# Reading the Interface of a Minibinder for a MerR Family Regulator

The target is a MerR family transcriptional regulator from Actinotalea, or possibly one domain of it. Its binding site consists mostly of loops, with a short helical patch and a few strand residues.

Target sequence: MNYDIEVVELPPRPAAVVRRAKIRPDDVGAFVATAVGEVMTVVRRQGVLPAGPPFTRYGRSADGVLEVEVGVPTSAPVRDVGRVAAMELPGGRAVRTRHTGPYAGVGAAHEAVTHWMTQHGLAVRDLPWESYLDGPEVPRPRTDVVVPCQGVV

Starting minibinder, 69 residues: MSNEEAVERYVKLAKKALKKARYPKNEKLKIAFEGLSEEELRKKVRELVENMSWMKDVIKLYEEEEEEE

The predicted pose of the binder on its target:
Amino acid sequence: MNYDIEVVELPPRPAAVVRRAKIRPDDVGAFVATAVGEVMTVVRRQGVLPAGPPFTRYGRSADGVLEVEVGVPTSAPVRDVGRVAAMELPGGRAVRTRHTGPYAGVGAAHEAVTHWMTQHGLAVRDLPWESYLDGPEVPRPRTDVVVPCQGVV
Amino acid sequence: MSNEEAVERYVKLAKKALKKARYPKNEKLKIAFEGLSEEELRKKVRELVENMSWMKDVIKLYEEEEEEE
Repeated sequence: MNYDIEVVELPPRPAAVVRRAKIRPDDVGAFVATAVGEVMTVVRRQGVLPAGPPFTRYGRSADGVLEVEVGVPTSAPVRDVGRVAAMELPGGRAVRTRHTGPYAGVGAAHEAVTHWMTQHGLAVRDLPWESYLDGPEVPRPRTDVVVPCQGVV
Repeated sequence: MSNEEAVERYVKLAKKALKKARYPKNEKLKIAFEGLSEEELRKKVRELVENMSWMKDVIKLYEEEEEEE
């Protein structure tokens, strides 16, 4: 319960992603590693720069599987190539916190944000994401959890 | 490479990318960083360097491709 939680206003941001339907939660980490590489190859070949840390955005979940989008924010929109597609991370008001520690523990940060939002009268407005400030080579990597929000009323 | 060096090197890459970027085939595409002052660009790049531990590897990769050109 040691998360510092803040409300921020975000700009909308172009991003490049690979999408996967029907992924088991245990497989997300390996998919992220592969997908970031695939995305970065396409982004680089188009002369576009990364403009933020890689992220996983969580979509629909059902029957023990998830939909995810994995990618990076970009300096300009990319052209779609193969499985890599341009998209826009939503702007506007969001709840954000930083997890420092193993990626496996990021769920606690998501739970803390959800609890905090309930206590402060905020509802989820759009799909949440987690941004990986540090790679797996860092002993206690930083991961930001971001939940677009709106007032309950 | 220091964080300040990384900032300077990424700013250089960003300015080059902005010069080479053209509006693509449709008018709806936007070029990030367009219209920023030097100071504003530097501030945004500093945030990237601080919040992406792998940014230094990205910088080196992009610079290597420029040398091959």

All structures and binding effects described here are predicted by computation, and none has been measured. Each variant is built from and compared with the current lead, which is initially the starting design. Mutations always refer to the binder.

## 1. E50D

Binder Glu50 hydrogen-bonds through its backbone to target Arg142. If we swap in E50D, is the binder predicted to hold on any differently?

Not really, so the current lead stays. Asp50 makes the same bond, probably because a backbone contact depends little on side-chain length.

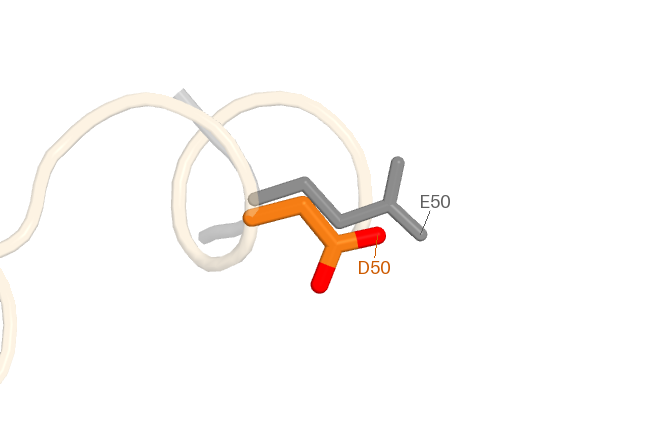
E50D, with the old side chain gray and the new one orange; target residues, blue in close-ups, are too distant to appear here. Each close-up shows one of several predicted models, with close polar atoms joined by dashes; the description keeps to bonds found in a majority of the models.

## 2. A32G, L48Q, V58Y

Binder Ala32, Leu48 and Val58 rest against target Ser75, Ala51 and Pro50, respectively. Consider A32G, L48Q and V58Y: do they raise, lower or preserve predicted binding?

They lower it, and no reliable bound arrangement emerges. A looser loop, a polar group at a nonpolar contact or a bulky ring could each be responsible.

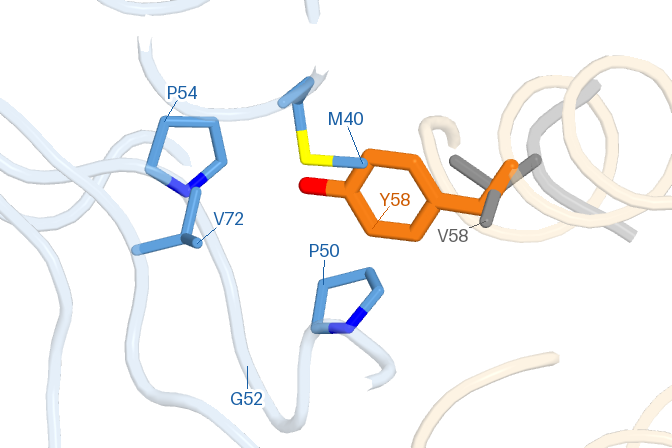
V58Y with target Met40, Pro50 and Pro54.

## 3. K25R, F33T

In the binder's long loop, Lys25 has no steady partner, while Phe33 lies against target Ser75. What do K25R and F33T do to predicted affinity?

They reduce it, leaving the binder's placement uncertain. Losing the aromatic ring is the likelier cause, since threonine offers much less packing surface.

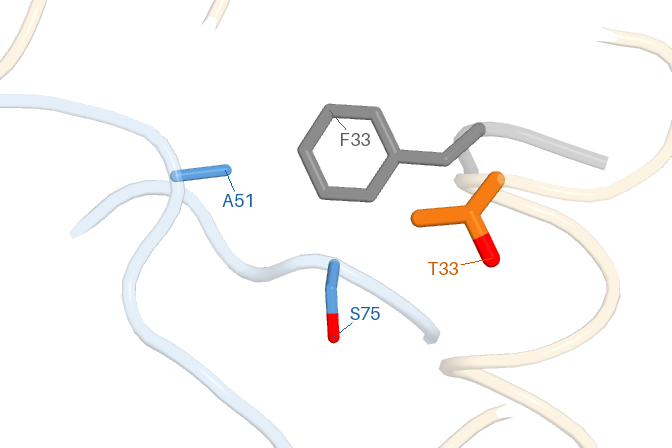
F33T overlaid on the earlier design's pose, with target Ala51 and Ser75.

## 4. A32I, L48V, D57K

Binder Ala32 shares a backbone hydrogen bond with target Ser75, binder Leu48 touches target Ala51, and binder Asp57 has no steady contact. With A32I, L48V and D57K, does the modelled hold change?

It stays about the same, and the mutations are not kept. Binder Ile32 retains the bond and reaches target Pro14, Val48 keeps leucine's contact, and Lys57 finds no partner. These branched nonpolar replacements appear tolerated, though opposing effects could cancel.

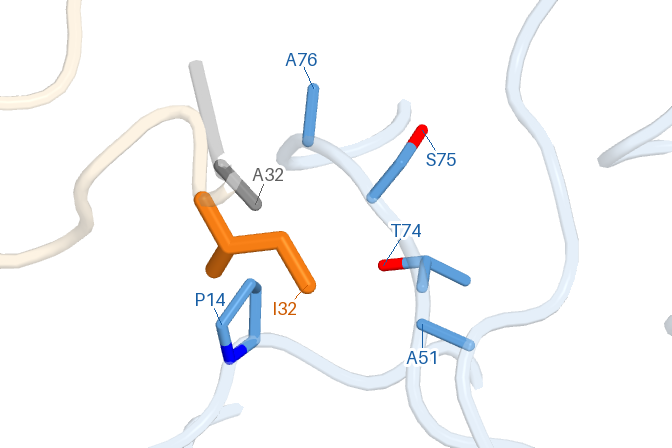
A32I with target Pro14, Thr74 and Ser75.

## 5. N51L, M52H

Binder Asn51 meets target Leu133, and binder Met52 covers target Gly52 and Pro53. Consider N51L with M52H: is binding expected to rise, fall or hold steady?

It is expected to fall, with no dependable pose. A rigid, polar histidine may fit this loop less well than flexible methionine, but N51L could also contribute.

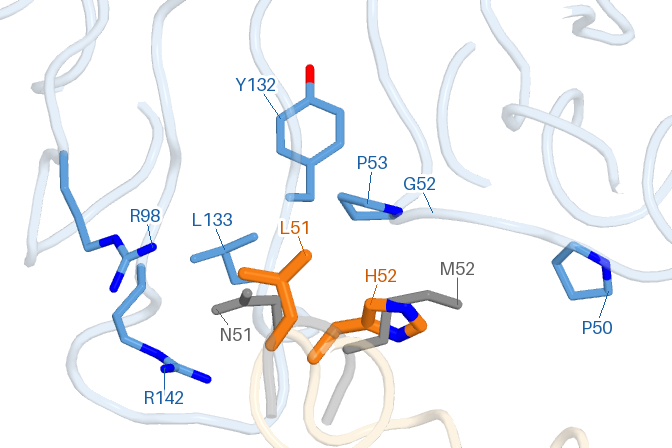
N51L and M52H with target Gly52, Pro53 and Leu133.

## 6. N51H, E65L

Binder Asn51 touches target Leu133, while binder Glu65 forms a salt bridge with target Arg44. What do N51H and E65L do to computed affinity?

They reduce it, and the complex is poorly defined. Leucine cannot pair with arginine's positive charge, which plausibly explains part of the loss.

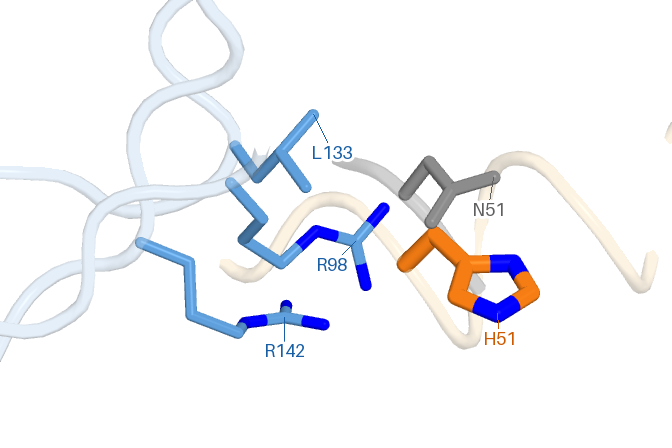
N51H with target Arg98, Leu133 and Arg142.

## 7. Y10Q, L48Y, V58L

Binder Tyr10 lies on target Leu49 and hydrogen-bonds to the target's Pro50 backbone. Binder Leu48 and Val58 touch target Ala51 and Pro50. If we swap in Y10Q, L48Y and V58L, does the predicted hold differ?

Yes, it weakens greatly, with no trustworthy placement. All three positions face one target loop, so removing a ring while enlarging two other side chains may spoil their shared fit.

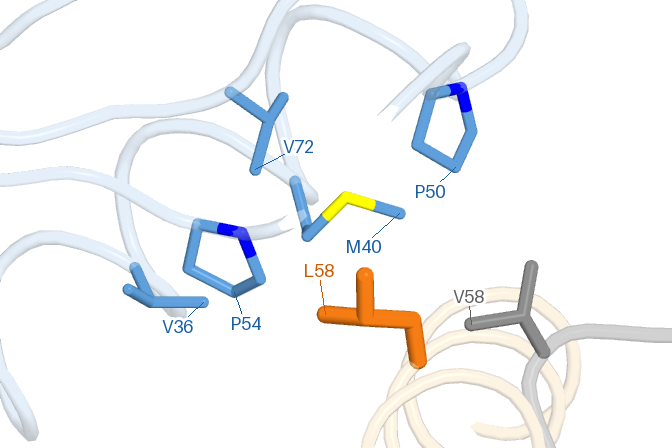
V58L with target Met40, Pro50 and Pro54.

## 8. Y10E, K30V, F33L

Binder Tyr10 engages target Leu49 and Pro50, binder Lys30 grazes target Ala76, and binder Phe33 meets target Ser75. Consider Y10E, K30V and F33L: do they raise, lower or preserve modelled binding?

They lower it sharply, and the pose becomes unreliable. Charged glutamate is probably a poor substitute for a ring beside nonpolar target Leu49, although its effect is not isolated.

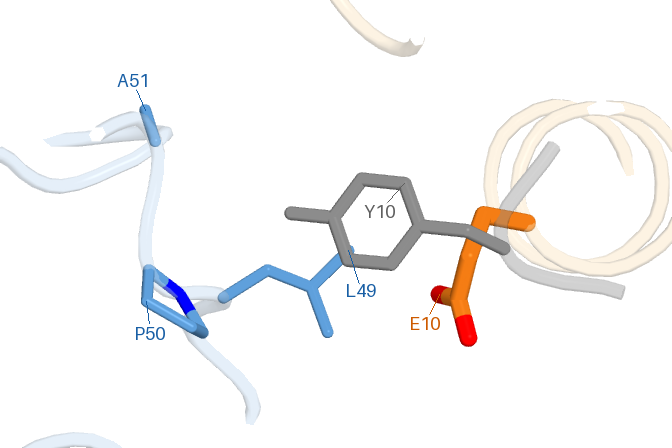
Y10E overlaid on the earlier design's pose, with target Leu49, Pro50 and Ala51.

## 9. I31N, W54F

Binder Ile31 only brushes target Ser75 and Ala76, while binder Trp54 sits on target Pro53 and Pro54. What do I31N and W54F do to predicted affinity?

They raise it, and this variant becomes the current lead. Binder Asn31 hydrogen-bonds to the target's Ser75 backbone, and binder Phe54 retains only target Pro54. Binder Leu29 and Phe33 gain target Pro14 and Leu49, respectively, while binder Ser53 loses its bond to target Asp134. The long loop may be seated better, but neither mutation can be credited alone.

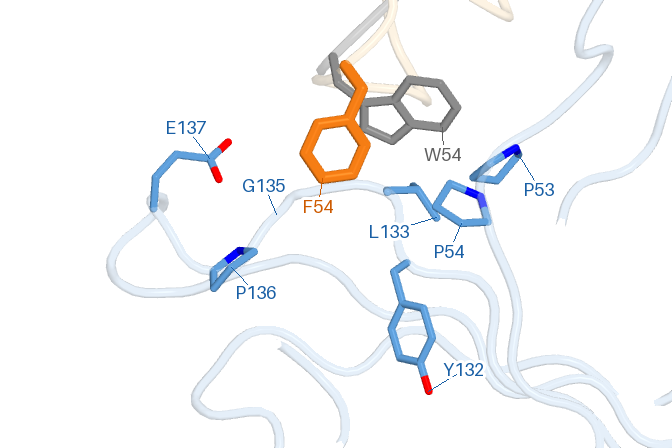
W54F with target Pro53, Pro54 and Leu133.

## 10. A32Q, L48F, E65P

Binder Ala32, Leu48 and Glu65 contact target Ser75, Ala51 and Arg44, respectively. With A32Q, L48F and E65P, is the binder expected to hold on differently?

Yes, its predicted hold is far weaker, without a convincing pose. Proline removes the salt-bridging charge and may distort the binder's third helix, while phenylalanine may crowd target Ala51.

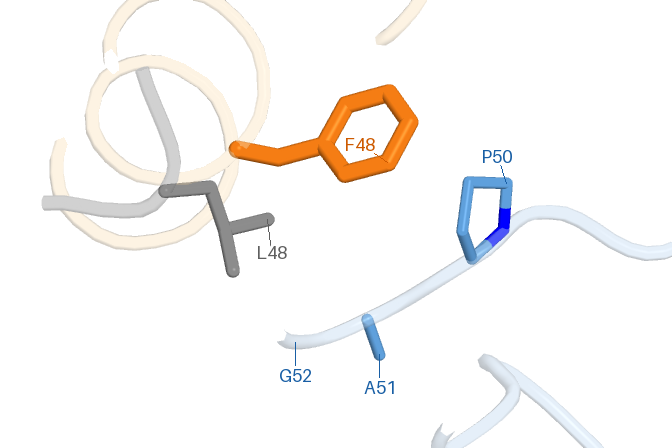
L48F overlaid on the earlier design's pose, with target Pro50, Ala51 and Gly52.

## 11. E65D

Binder Glu65 both lies along target Arg44 and pairs with its charge. Consider E65D: does it raise, lower or preserve computed binding?

It raises it, so E65D joins I31N and W54F in the current lead. The shorter acid keeps the salt bridge but gives up the packing, and binder Asn31 loses its bond to target Ser75. These contacts do not explain the gain.

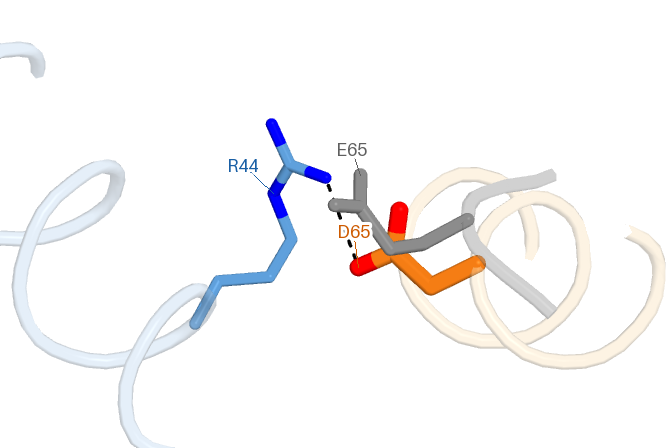
E65D with target Arg44.

## 12. Y10D, Y62D

Binder Tyr10 and Tyr62 both touch target Leu49 and hydrogen-bond to the target backbone, at Pro50 and Val48 respectively. What do Y10D and Y62D do to expected affinity?

They reduce it severely, and the binder cannot be placed reliably. Short, charged aspartates probably replace neither the rings' nonpolar surface nor the reach of their hydroxyls.

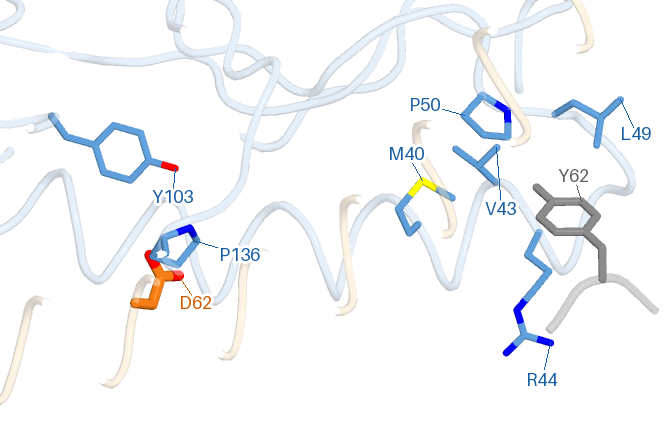
Y62D overlaid on the earlier design's pose, with target Arg44, Leu49 and Pro50.

## 13. A32F, L48F, S53D

Binder Ala32 bonds to target Ser75, binder Leu48 touches target Ala51, and binder Ser53 bonds to the target backbone at Leu133 and Gly135. If we swap in A32F, L48F and S53D, does the modelled hold change?

Yes, it becomes much weaker, and the binder shifts. Its Phe32 has no steady contact, its Phe48 spans target Ala51 and Ser75, and its Asp53 trades the backbone bonds for a salt bridge with target Arg142. Binder Glu50 loses its bond to that arginine. The new contacts apparently cannot repay the lost backbone pairing.

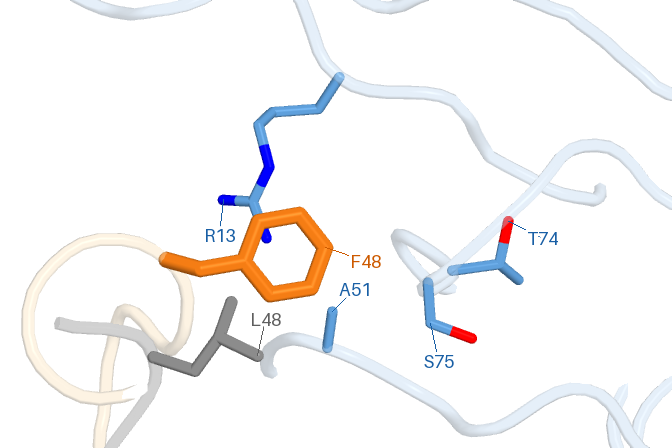
L48F with target Ala51, Thr74 and Ser75, the old binder overlaid on the new pose.

## 14. F33V, S53D

Binder Phe33 touches target Leu49 and Ser75, while binder Ser53 follows the target loop from Leu133 to Gly135. Consider F33V with S53D: does predicted binding rise, fall or hold steady?

It falls steeply, leaving no clear pose. Valine may be too short to span both partners, and aspartate may be repelled by target Asp134 and Glu137.

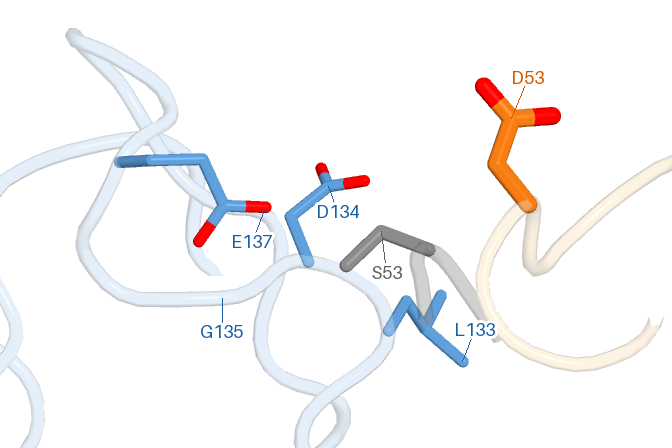
S53D with target Leu133, Asp134, Gly135 and Glu137.

## 15. M52Y

Binder Met52 lies across target Pro50, Gly52 and Pro53. What does M52Y do to computed affinity?

It reduces it. Tyrosine exchanges target Pro50 for Leu133, while binder Asn51 leaves that leucine and takes over binder Glu50's backbone bond to target Arg142. Methionine's flexibility seems to suit this spot better than a ring, consistent with M52H earlier.

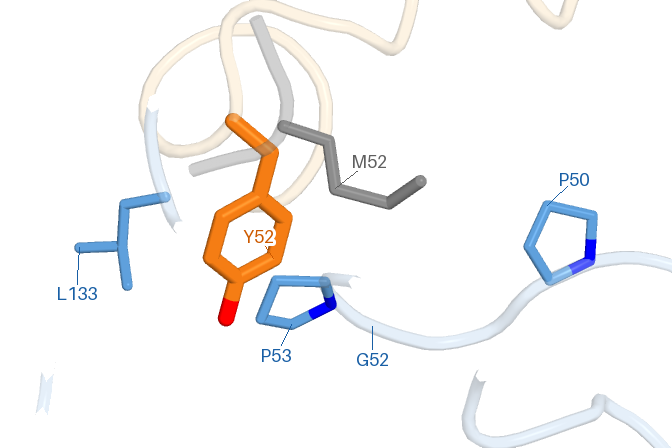
M52Y with target Pro50, Gly52, Pro53 and Leu133.

## 16. A17K, A21R, A32V

Binder Ala17 touches target Leu49, binder Ala21 has no steady partner, and binder Ala32 pairs backbones with target Ser75. With A17K, A21R and A32V, is the predicted hold any different?

Yes, it is far stronger, making this variant the current lead. Binder Lys17 reaches target Gly47 as well as Leu49, which binder Leu13 now also touches. Binder Val32 keeps the backbone bond and nestles against target Pro14 and Ser75, while binder Arg21 remains unengaged. Broader packing may outweigh the loss of binder Phe33's contact with target Leu49 and binder Ser53's bond to target Gly135. Still, variant 4 reached target Pro14 without benefit, so no single mutation earns the credit.

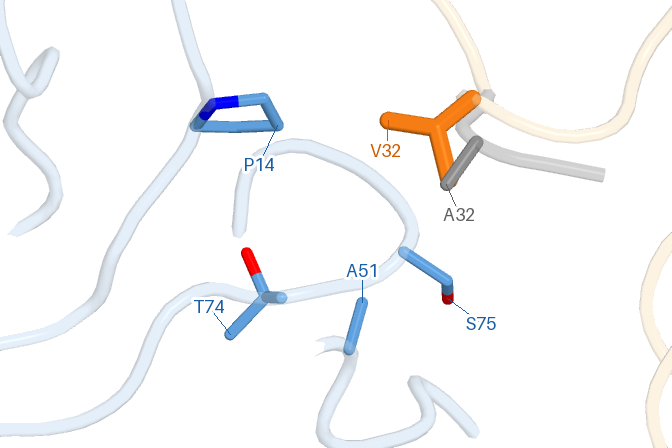
A32V with target Pro14, Thr74 and Ser75.

## 17. Y10F, L48V, M55F

Binder Tyr10 touches target Leu49 and bonds to target Pro50, binder Leu48 meets target Ala51, and binder Met55 skims target Pro50. Consider Y10F, L48V and M55F: do they raise, lower or preserve modelled binding?

They lower it greatly. All three positions keep their packing partners, but binder Phe10 lacks the hydroxyl for the hydrogen bond, making it the leading suspect. Binder Leu13 and Met52 also lose target Leu49 and Gly52, respectively.

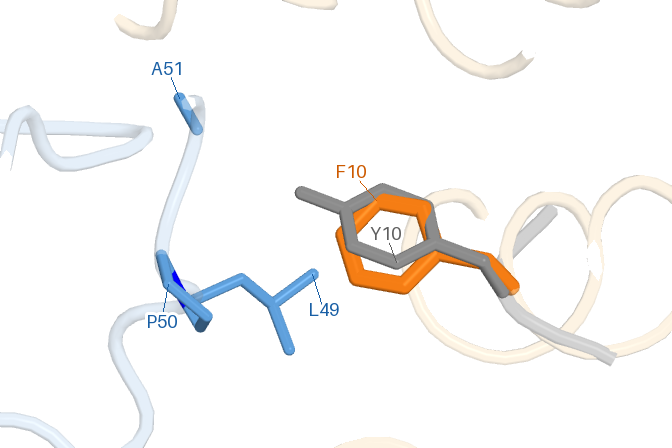
Y10F with target Leu49, Pro50 and Ala51.

## 18. K30P, L48V

Binder Lys30 lightly brushes target Pro14 and Ser75 through Pro77, and binder Leu48 touches target Ala51. What do K30P and L48V do to predicted affinity?

They reduce it. Binder Pro30 grazes only target Ser75, and binder Val48 keeps its partner. Some new packing appears elsewhere, but binder Leu13 leaves target Leu49. Proline may strain the loop, although L48V, seemingly tolerated in variant 4, could matter in this setting.

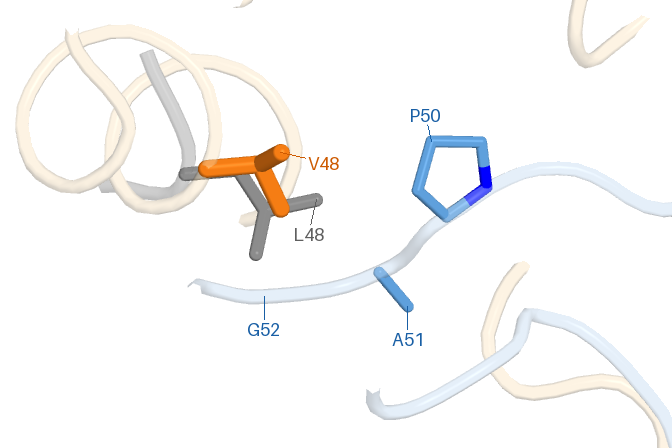
L48V with target Pro50, Ala51 and Gly52.

## What this target wants from a binder

The best design overall is variant 16, which carries A17K, A21R, I31N, A32V, W54F and E65D. It is predicted to bind far better than the start, with a confidently modelled interface.

Final sequence: MSNEEAVERYVKLAKKKLKKRRYPKNEKLKNVFEGLSEEELRKKVRELVENMSFMKDVIKLYEEDEEEE

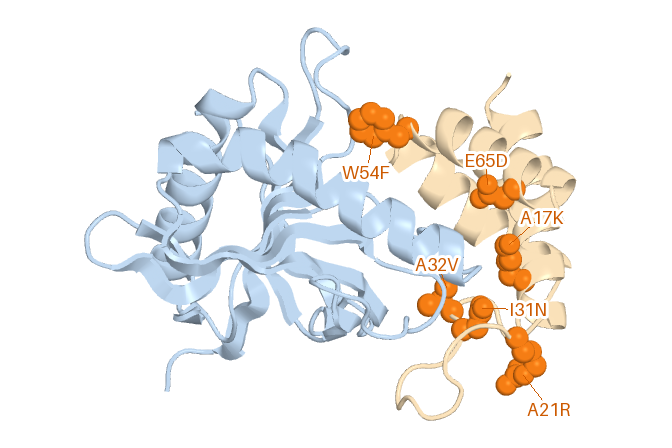
The final complex, with the target pale blue, the binder pale orange and side chains that differ from the start as orange spheres.

The predictions favor surrounding the target loop from Gly47 to Pro53. Binder Tyr10 and Tyr62 supply both rings and hydrogen bonds to its backbone. Every variant replacing Tyr10 fares far worse, though none changes it alone. Binder Leu13, Leu48, Val58, flexible Met52 and the long side chain of Lys17 complete the packing.

Around this center, the predictions favor backbone pairing from binder Val32 to target Ser75 and from binder Ser53 to target Leu133. They also favor phenylalanine at binder position 33 and an acid at 65 facing target Arg44, preferably aspartate.

They disfavor rings at binder positions 48 and 52, aspartate at 53, proline at 30 or 65, and loss of either interface tyrosine. Of these warnings, only M52Y rests on a single mutation, and the others are inferred from combinations.